Fitting a minibinder to a DUF2141 protein

A phenylalanine sits in a loop of the target, followed by a glycine and two prolines, and several side chains of the starting binder gather around its ring. The target is a DUF2141 domain-containing protein from Gammaproteobacteria, and the binder is a helical miniprotein of 85 residues. Every structure and outcome here comes from computation, with no binding measured in the lab.

Target: MKFLVTIAISLTCSATLAADLTIKITNVEETTGTIYIAIWKDETNWPAGEPWRGYTTAVQAPETNYTLDIEEGIYAVSVFQDLNGNAKLDRNAIGLPREPYGISNDAPARFGPPKWQKMTFRVGAEGYTAELKLR

Starting binder: DKRFADAFIQFWFQQLSDDYILKKILRASKSKDKKARKIAKKALKLYKQLMKLYRKLKKNPDREERRKFWKLFREFQDLAEKLFA

The predicted pose of the binder on its target:
């Protein structure tokens, strides 16, 4: 029973509250492998550093959804589908097949990772659904 | 999660090394358009530097070298965008 906790939180309404983030991955063509989800919180870590959190989920076509509890704030998300099941984006350099990937806000990535400000979204008290198209 | 960071470099370097993009840059480096040739030649020089850094990182992962890689990668991206708008 969490009713008392909710009331106490409303009395201290300056506190950051947990909210639902749903990552909705569309245009999923193959169900093989695993989808890896990286959540980024800090521009200085994108793309060179480490994500704030990482998750995996089973692949469902044509759409894969993943919901998690997260504090309110500003985030970015990147995903990729590891078709080989080796828990890596790619083992080798030039010549390997591309693995499907997605970026929050469908930020353009024609020639490499998008700029941070194009990827960000805000999770408020109502939650957020980050929809991205796998490509 | 060091594995994510290293895999990310590998993924994006592979996307950069997609033969379609490099072939277009190579063609532009021989174009009649002097402006396009100049930009394409700069992009090819950066690609060689990125290749060297990538091979170094593959053998000996390092946070500072990853930052150098991405700085050069951003410069390459800017040139490619100018070239192929």
């Amino acid at each position: 029973m969490k009713f008392l906790v909710t009331i106490a939180i409303s009395l201290t309404c300056s506190a950051t509250l947990a909210a639902d983030l749903t990552i909705k991955i569309t245009n999923v063509e193959e169900t093989t492998g695993t989808i890896y989800i990286a959540i980024w919180k800090d521009e200085t870590n994108w793309p060179a550093g480490e994500p704030w959190r990482g998750y995996t989920t089973a692949v469902q076509a044509p759409e894969t959804n993943y919901t998690l509890d997260i504090e309110e704030g500003i985030y970015a998300v990147s995903v990729f589908q590891d078709l080989n099941g080796n828990a890596k984006l790619d083992r080798n350099a030039i010549g390997l097949p591309r693995e499907p990937y997605g970026i929050s806000n469908d930020a353009p990535a024609r020639f490499g990772p998008p700029k941070w400000q194009k990827m960000t979204f805000r999770v408020g008290a109502e939650g957020y659904t980050a929809e991205l198209k796998l490509r | 999660d060091k594995r994510f960071a290293d895999a990310f470099i590998q993924f994006w370097f592979q996307q950069l090394s997609d033969d379609y993009i490099l072939k277009k840059i190579l063609r532009a480096s021989k174009s009649k358009d002097k402006k396009a040739r100049k930009i394409a030649k700069k992009a090819l020089k950066l690609y060689k530097q990125l290749m060297k850094l990538y091979r170094k990182l593959k053998k000996n992962p390092d946070r500072e070298e990853r930052r150098k890689f991405w700085k050069l990668f951003r410069e390459f991206q800017d040139l490619a965008e100018k070239l192929f708008a």

The binder meets the target mainly through helices 1 and 4. Each mutant carries substitutions in the binder and is compared with the parent, the best design so far.

1. W70F makes the modelled interaction stronger. On helix 4, the phenylalanine rests against the same target loop residues as the tryptophan did: P47, A48 and P113. The smaller ring may fit these compact nonpolar residues more comfortably, though contacts along helix 1 also rearrange. This mutant becomes the parent.

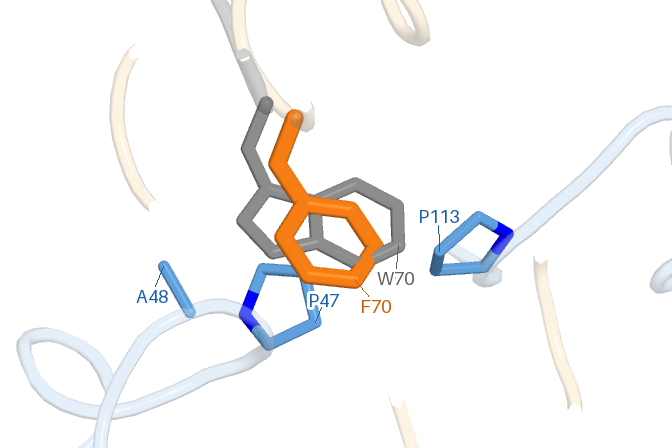
W70F beside target P47, A48 and P113, with the old side chain in gray, the new one in orange and target residues in blue. Dashes in these pictures mark polar contacts in a single prediction; the text follows the consensus of the predictions, so the two can differ.

2. With D1K+Q77W, the modelled interaction gets weaker. Binder Q77 lies against target F111 and G112 and hydrogen bonds to the backbone of P113, whereas tryptophan keeps only F111 and may be too bulky here. At the binder's tip, lysine gives up a faint contact with target E50 and P51.

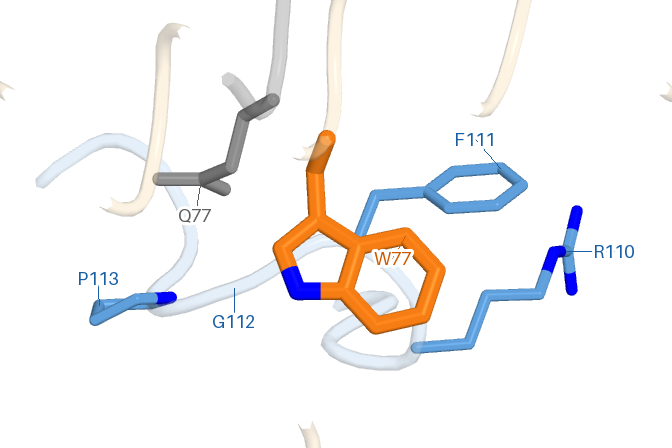
Q77W with target R110, F111, G112 and P113.

3. F13L+F70I also weakens the modelled interaction. In the parent, F13 on helix 1 touches target I94 and L96, while F70 covers target P47, A48 and P113. Both replacements are greasy but lack a flat ring, which may matter. The mutant cannot be placed reliably, so its contacts offer no explanation.

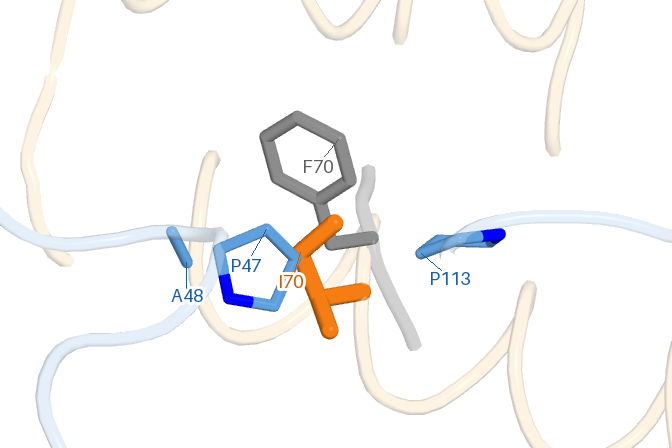
F70I with target P47, A48 and P113.

4. Y54F+R66L leaves the modelled interaction about the same. Binder R66, on helix 4, trades a hydrogen bond to the backbone of target A48 for nonpolar contact with that residue. Position 54, on helix 3, loses only a glancing touch of target L96. The parent stays.

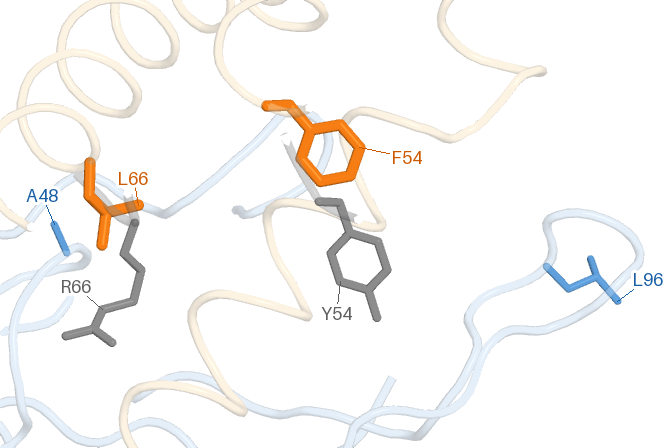
R66L and Y54F with target A48 and L96.

5. The modelled interaction is far weaker with F11S+F70R, and no dependable pose emerges. Serine removes a helix 1 ring that leans on target F80 and Y101, while arginine puts a charge where a ring met target P47, A48 and P113. Stripping two hydrophobic contacts at once is the likely cause.

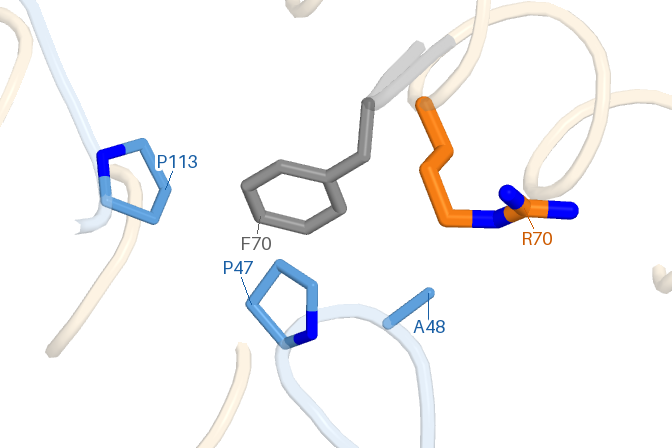
F70R laid onto the parent's pose, with target P47, A48 and P113.

6. F13W+R74F gives a weaker modelled interaction. Binder R74, on helix 4, hydrogen bonds to the backbone of target P113, which a phenylalanine side chain cannot do. Tryptophan enlarges the ring facing target I94 and L96. Either could be costly, but the mutant's pose is too uncertain to tell.

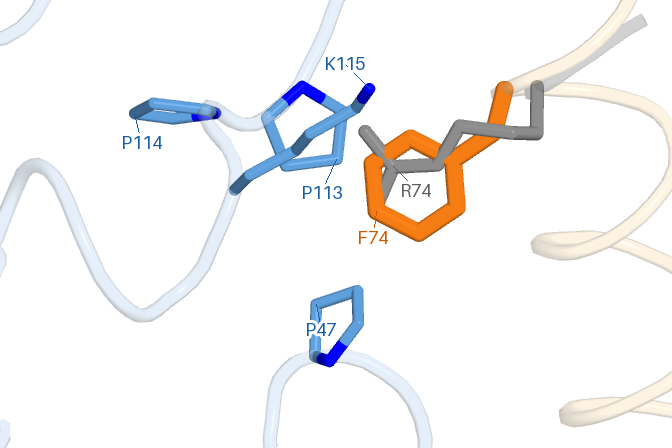
R74F with target P47, P113, P114 and K115.

7. Under D18Q+R66M, the modelled interaction weakens. Methionine loses the hydrogen bond to target A48 and only grazes it, and position 18 on helix 1 stops brushing target N92. Binder F13 also leaves target I94 and L96. Mutant 4 lacks the same hydrogen bond at no evident cost, so that loss alone is a poor explanation.

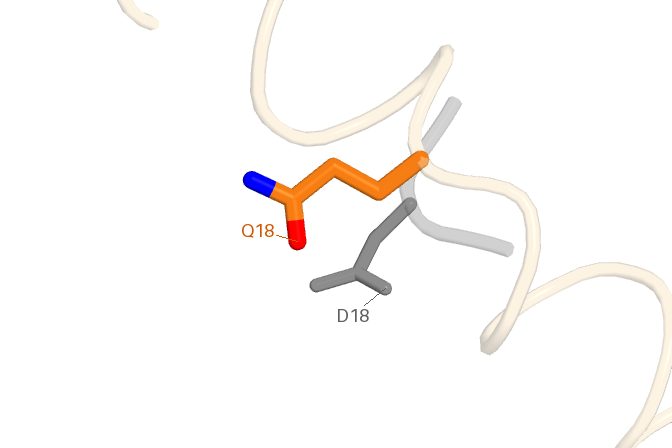
D18Q, with the old binder laid onto the new pose and no target residue close enough to draw.

8. A7V+F8N strengthens the modelled interaction, and the binder shifts its pose. On helix 1, F8 lay against target A38, S78 and F80, but asparagine instead hydrogen bonds to the backbone of target P47. V7 touches target F80 and L89, exchanging Y36 for the latter, and binder F4 gains target A38 and F80. Removing one ring may let its neighbor settle onto the strands. Both substitutions carry forward.

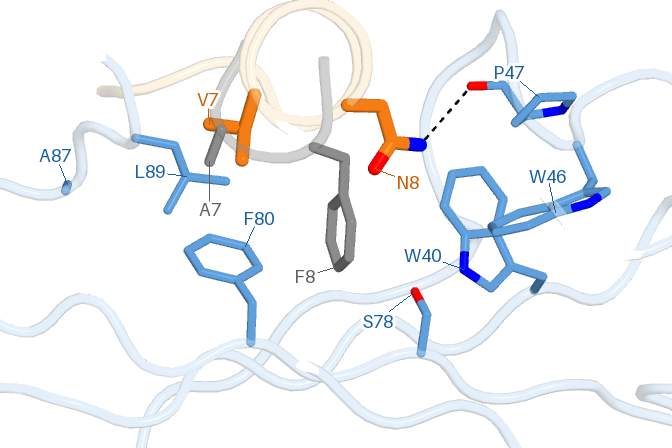
F8N and A7V with target W40, W46, P47, S78, F80, A87 and L89.

9. F11N+E81M makes the modelled interaction weaker. Binder F11 presses against target L89 and Y101, while asparagine only skims target R98, E99 and Y101. On helix 4, methionine touches target F111 just as glutamate did. The missing ring is the likelier culprit, in line with mutant 5.

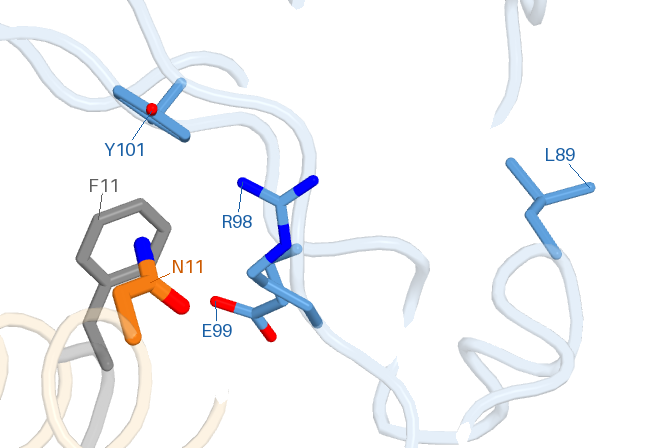
F11N with target L89, R98, E99 and Y101.

10. With D1S+W12F, the modelled interaction grows stronger. Position 1 has no lasting contact before or after. F12, on helix 1, keeps the tryptophan's target partners (Y101, A109, G112, P113 and P114) and adds W46 and I103, suggesting that the smaller ring seats better. Binder L16 also reaches target F111, and binder D18 forms a salt bridge with target R98. This is the new parent.

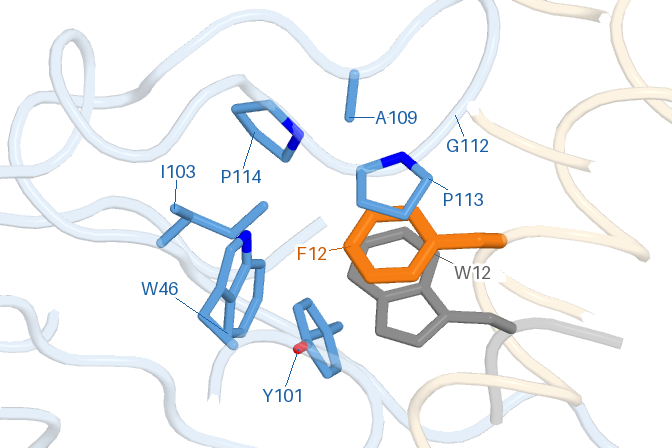
W12F with target W46, Y101, I103, A109, G112, P113 and P114.

11. V7L+E81P weakens the modelled interaction. Binder V7 touches target F80 and Y101, but the longer leucine keeps only F80, and binder F4 loses its own contact with that ring. Proline still meets target F111, though it may distort helix 4. Either change could be responsible.

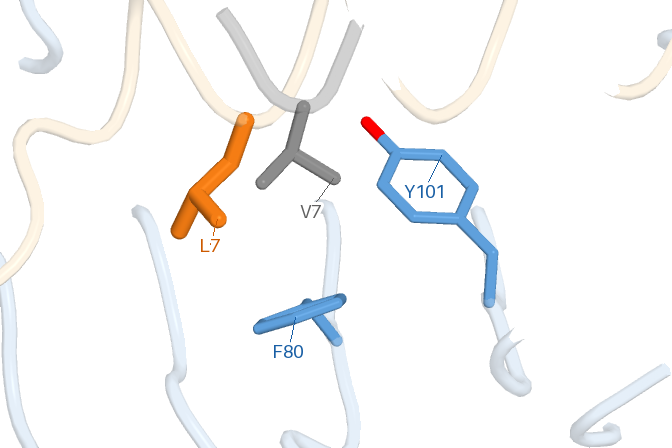
V7L with target F80 and Y101.

12. The modelled interaction is essentially unchanged by F4W+L16M. Tryptophan keeps most of binder F4's contacts, drops target G54 and spreads onto target W40, S78, V79 and Y101. Further along helix 1, methionine loses the leucine's hold on target F111. Gain and loss may cancel, and neither substitution is kept.

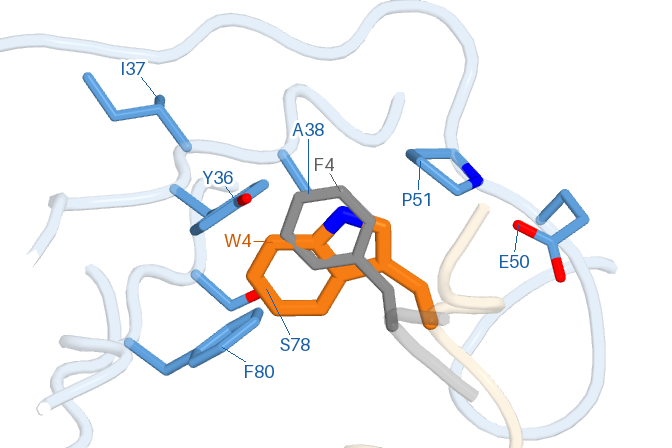
F4W with target Y36, I37, A38, E50, P51, S78 and F80.

13. F12W+D19K yields a weaker modelled interaction. Back at position 12, tryptophan misses target W46 and I103, and the binder's L16 contact and D18 salt bridge disappear. This mirrors mutant 10 and supports phenylalanine as the better fit. Lysine at 19 could contribute, since it replaces an acid that lightly touched the positive target R110.

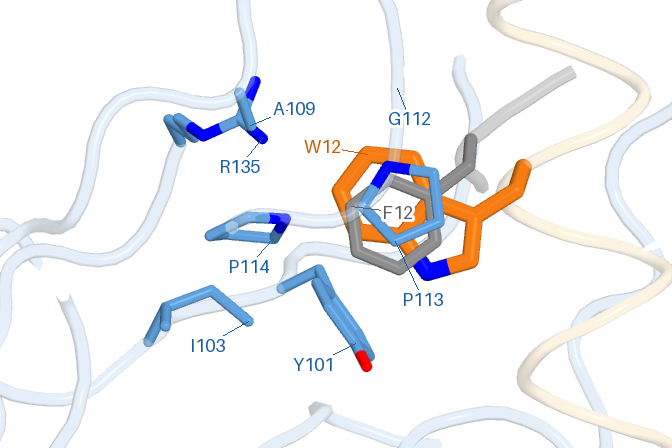
F12W with target Y101, I103, A109, G112, P113, P114 and R135.

14. I9V+Q77S makes the modelled interaction stronger. Position 9, on helix 1, has no stable target contact in either form. Serine at 77 stays against target F111 and hydrogen bonds to its backbone, replacing the glutamine's bond to P113. Binder R74 gains a bond to the backbone of target P114, so a short polar side chain may let the loop nestle closer. The pair joins the parent.

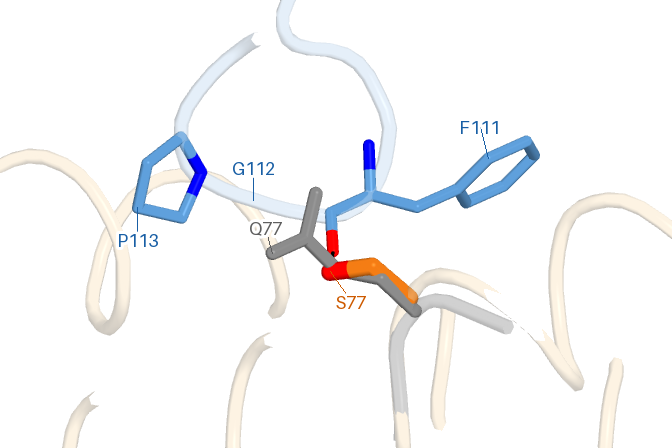
Q77S with target F111, G112 and P113.

15. With Q14D+F73L, the modelled interaction gets weaker. On helix 1, aspartate turns a faint contact with target N92 into a hydrogen bond. On helix 4, leucine touches target G112 and P113 as phenylalanine did, but binder S77 loses its bond to target F111. The ring may support that loop better.

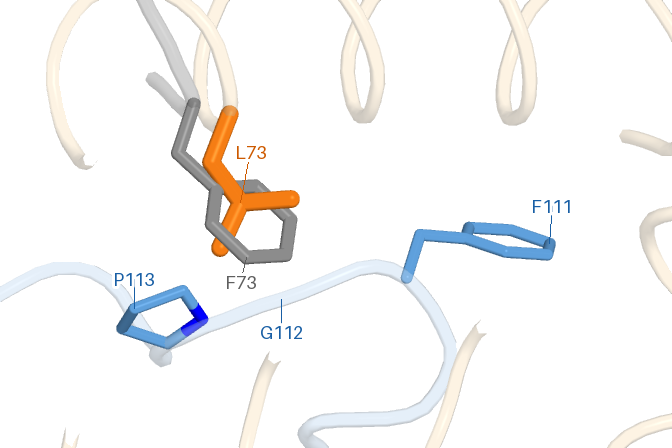
F73L with target F111, G112 and P113.

16. N8Y+Q15E leaves the modelled interaction far weaker. Tyrosine gives up binder N8's hydrogen bonds to target P47 and Y101, bonding to target S78 and lying against W40 and W46. On helix 1, glutamate swaps a bond to the backbone of target A109 for salt bridges with target R98 and R135 and a hydrogen bond to Y101. Despite these additions, binder F12 loses target Y101 and I103, and binder V7 loses Y101. The new side chains may be disrupting the central packing.

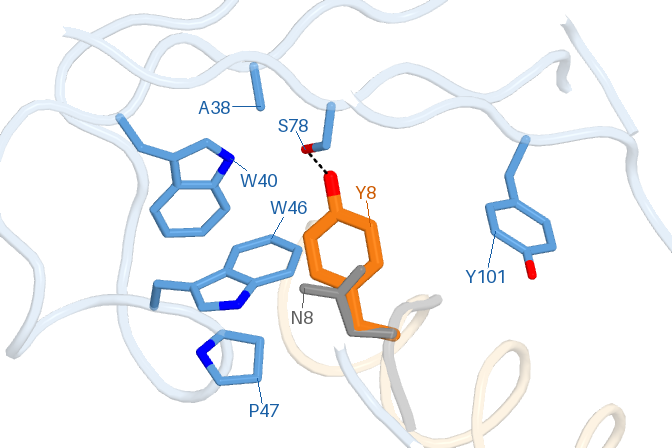
N8Y with target A38, W40, W46, P47, S78 and Y101.

The best design is mutant 14, which carries D1S+A7V+F8N+I9V+W12F+W70F+Q77S. Its modelled interaction is far stronger than the starting binder's, and its interface is predicted with confidence.

Final binder: SKRFADVNVQFFFQQLSDDYILKKILRASKSKDKKARKIAKKALKLYKQLMKLYRKLKKNPDREERRKFFKLFREFSDLAEKLFA

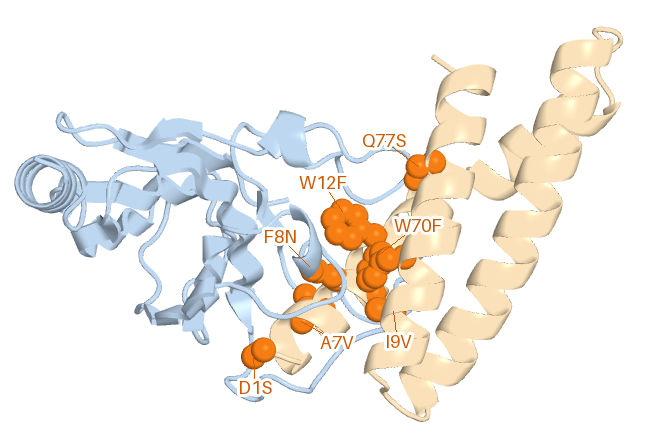
The final complex, with the target in pale blue, the binder in pale orange and side chains that differ from the start as orange spheres.

On helix 1, the predictions favor an aromatic ring at position 4 over the target's strands, valine at 7 and phenylalanine at 11 against target Y101, and phenylalanine at 12 between target W46, I103 and P113. Among these greasy residues, asparagine at 8 hydrogen bonds to target P47 and Y101, and glutamine at 15 bonds to the backbone of target A109.

On helix 4, they favor phenylalanines at 70 and 73 against the proline-bearing loops, with arginine at 74 and serine at 77 bonding to the target's backbone. Binder L16, I21, A80, E81 and F84 surround target F111.

Tryptophan at 70 is the one disfavored choice tested alone. Paired substitutions also argue against tryptophan at 12 or 77, a large ring at 8, small polar residues at 11 and losing the ring at 70 or 73. In these models, a good fit appears to count for more than added bulk or extra salt bridges.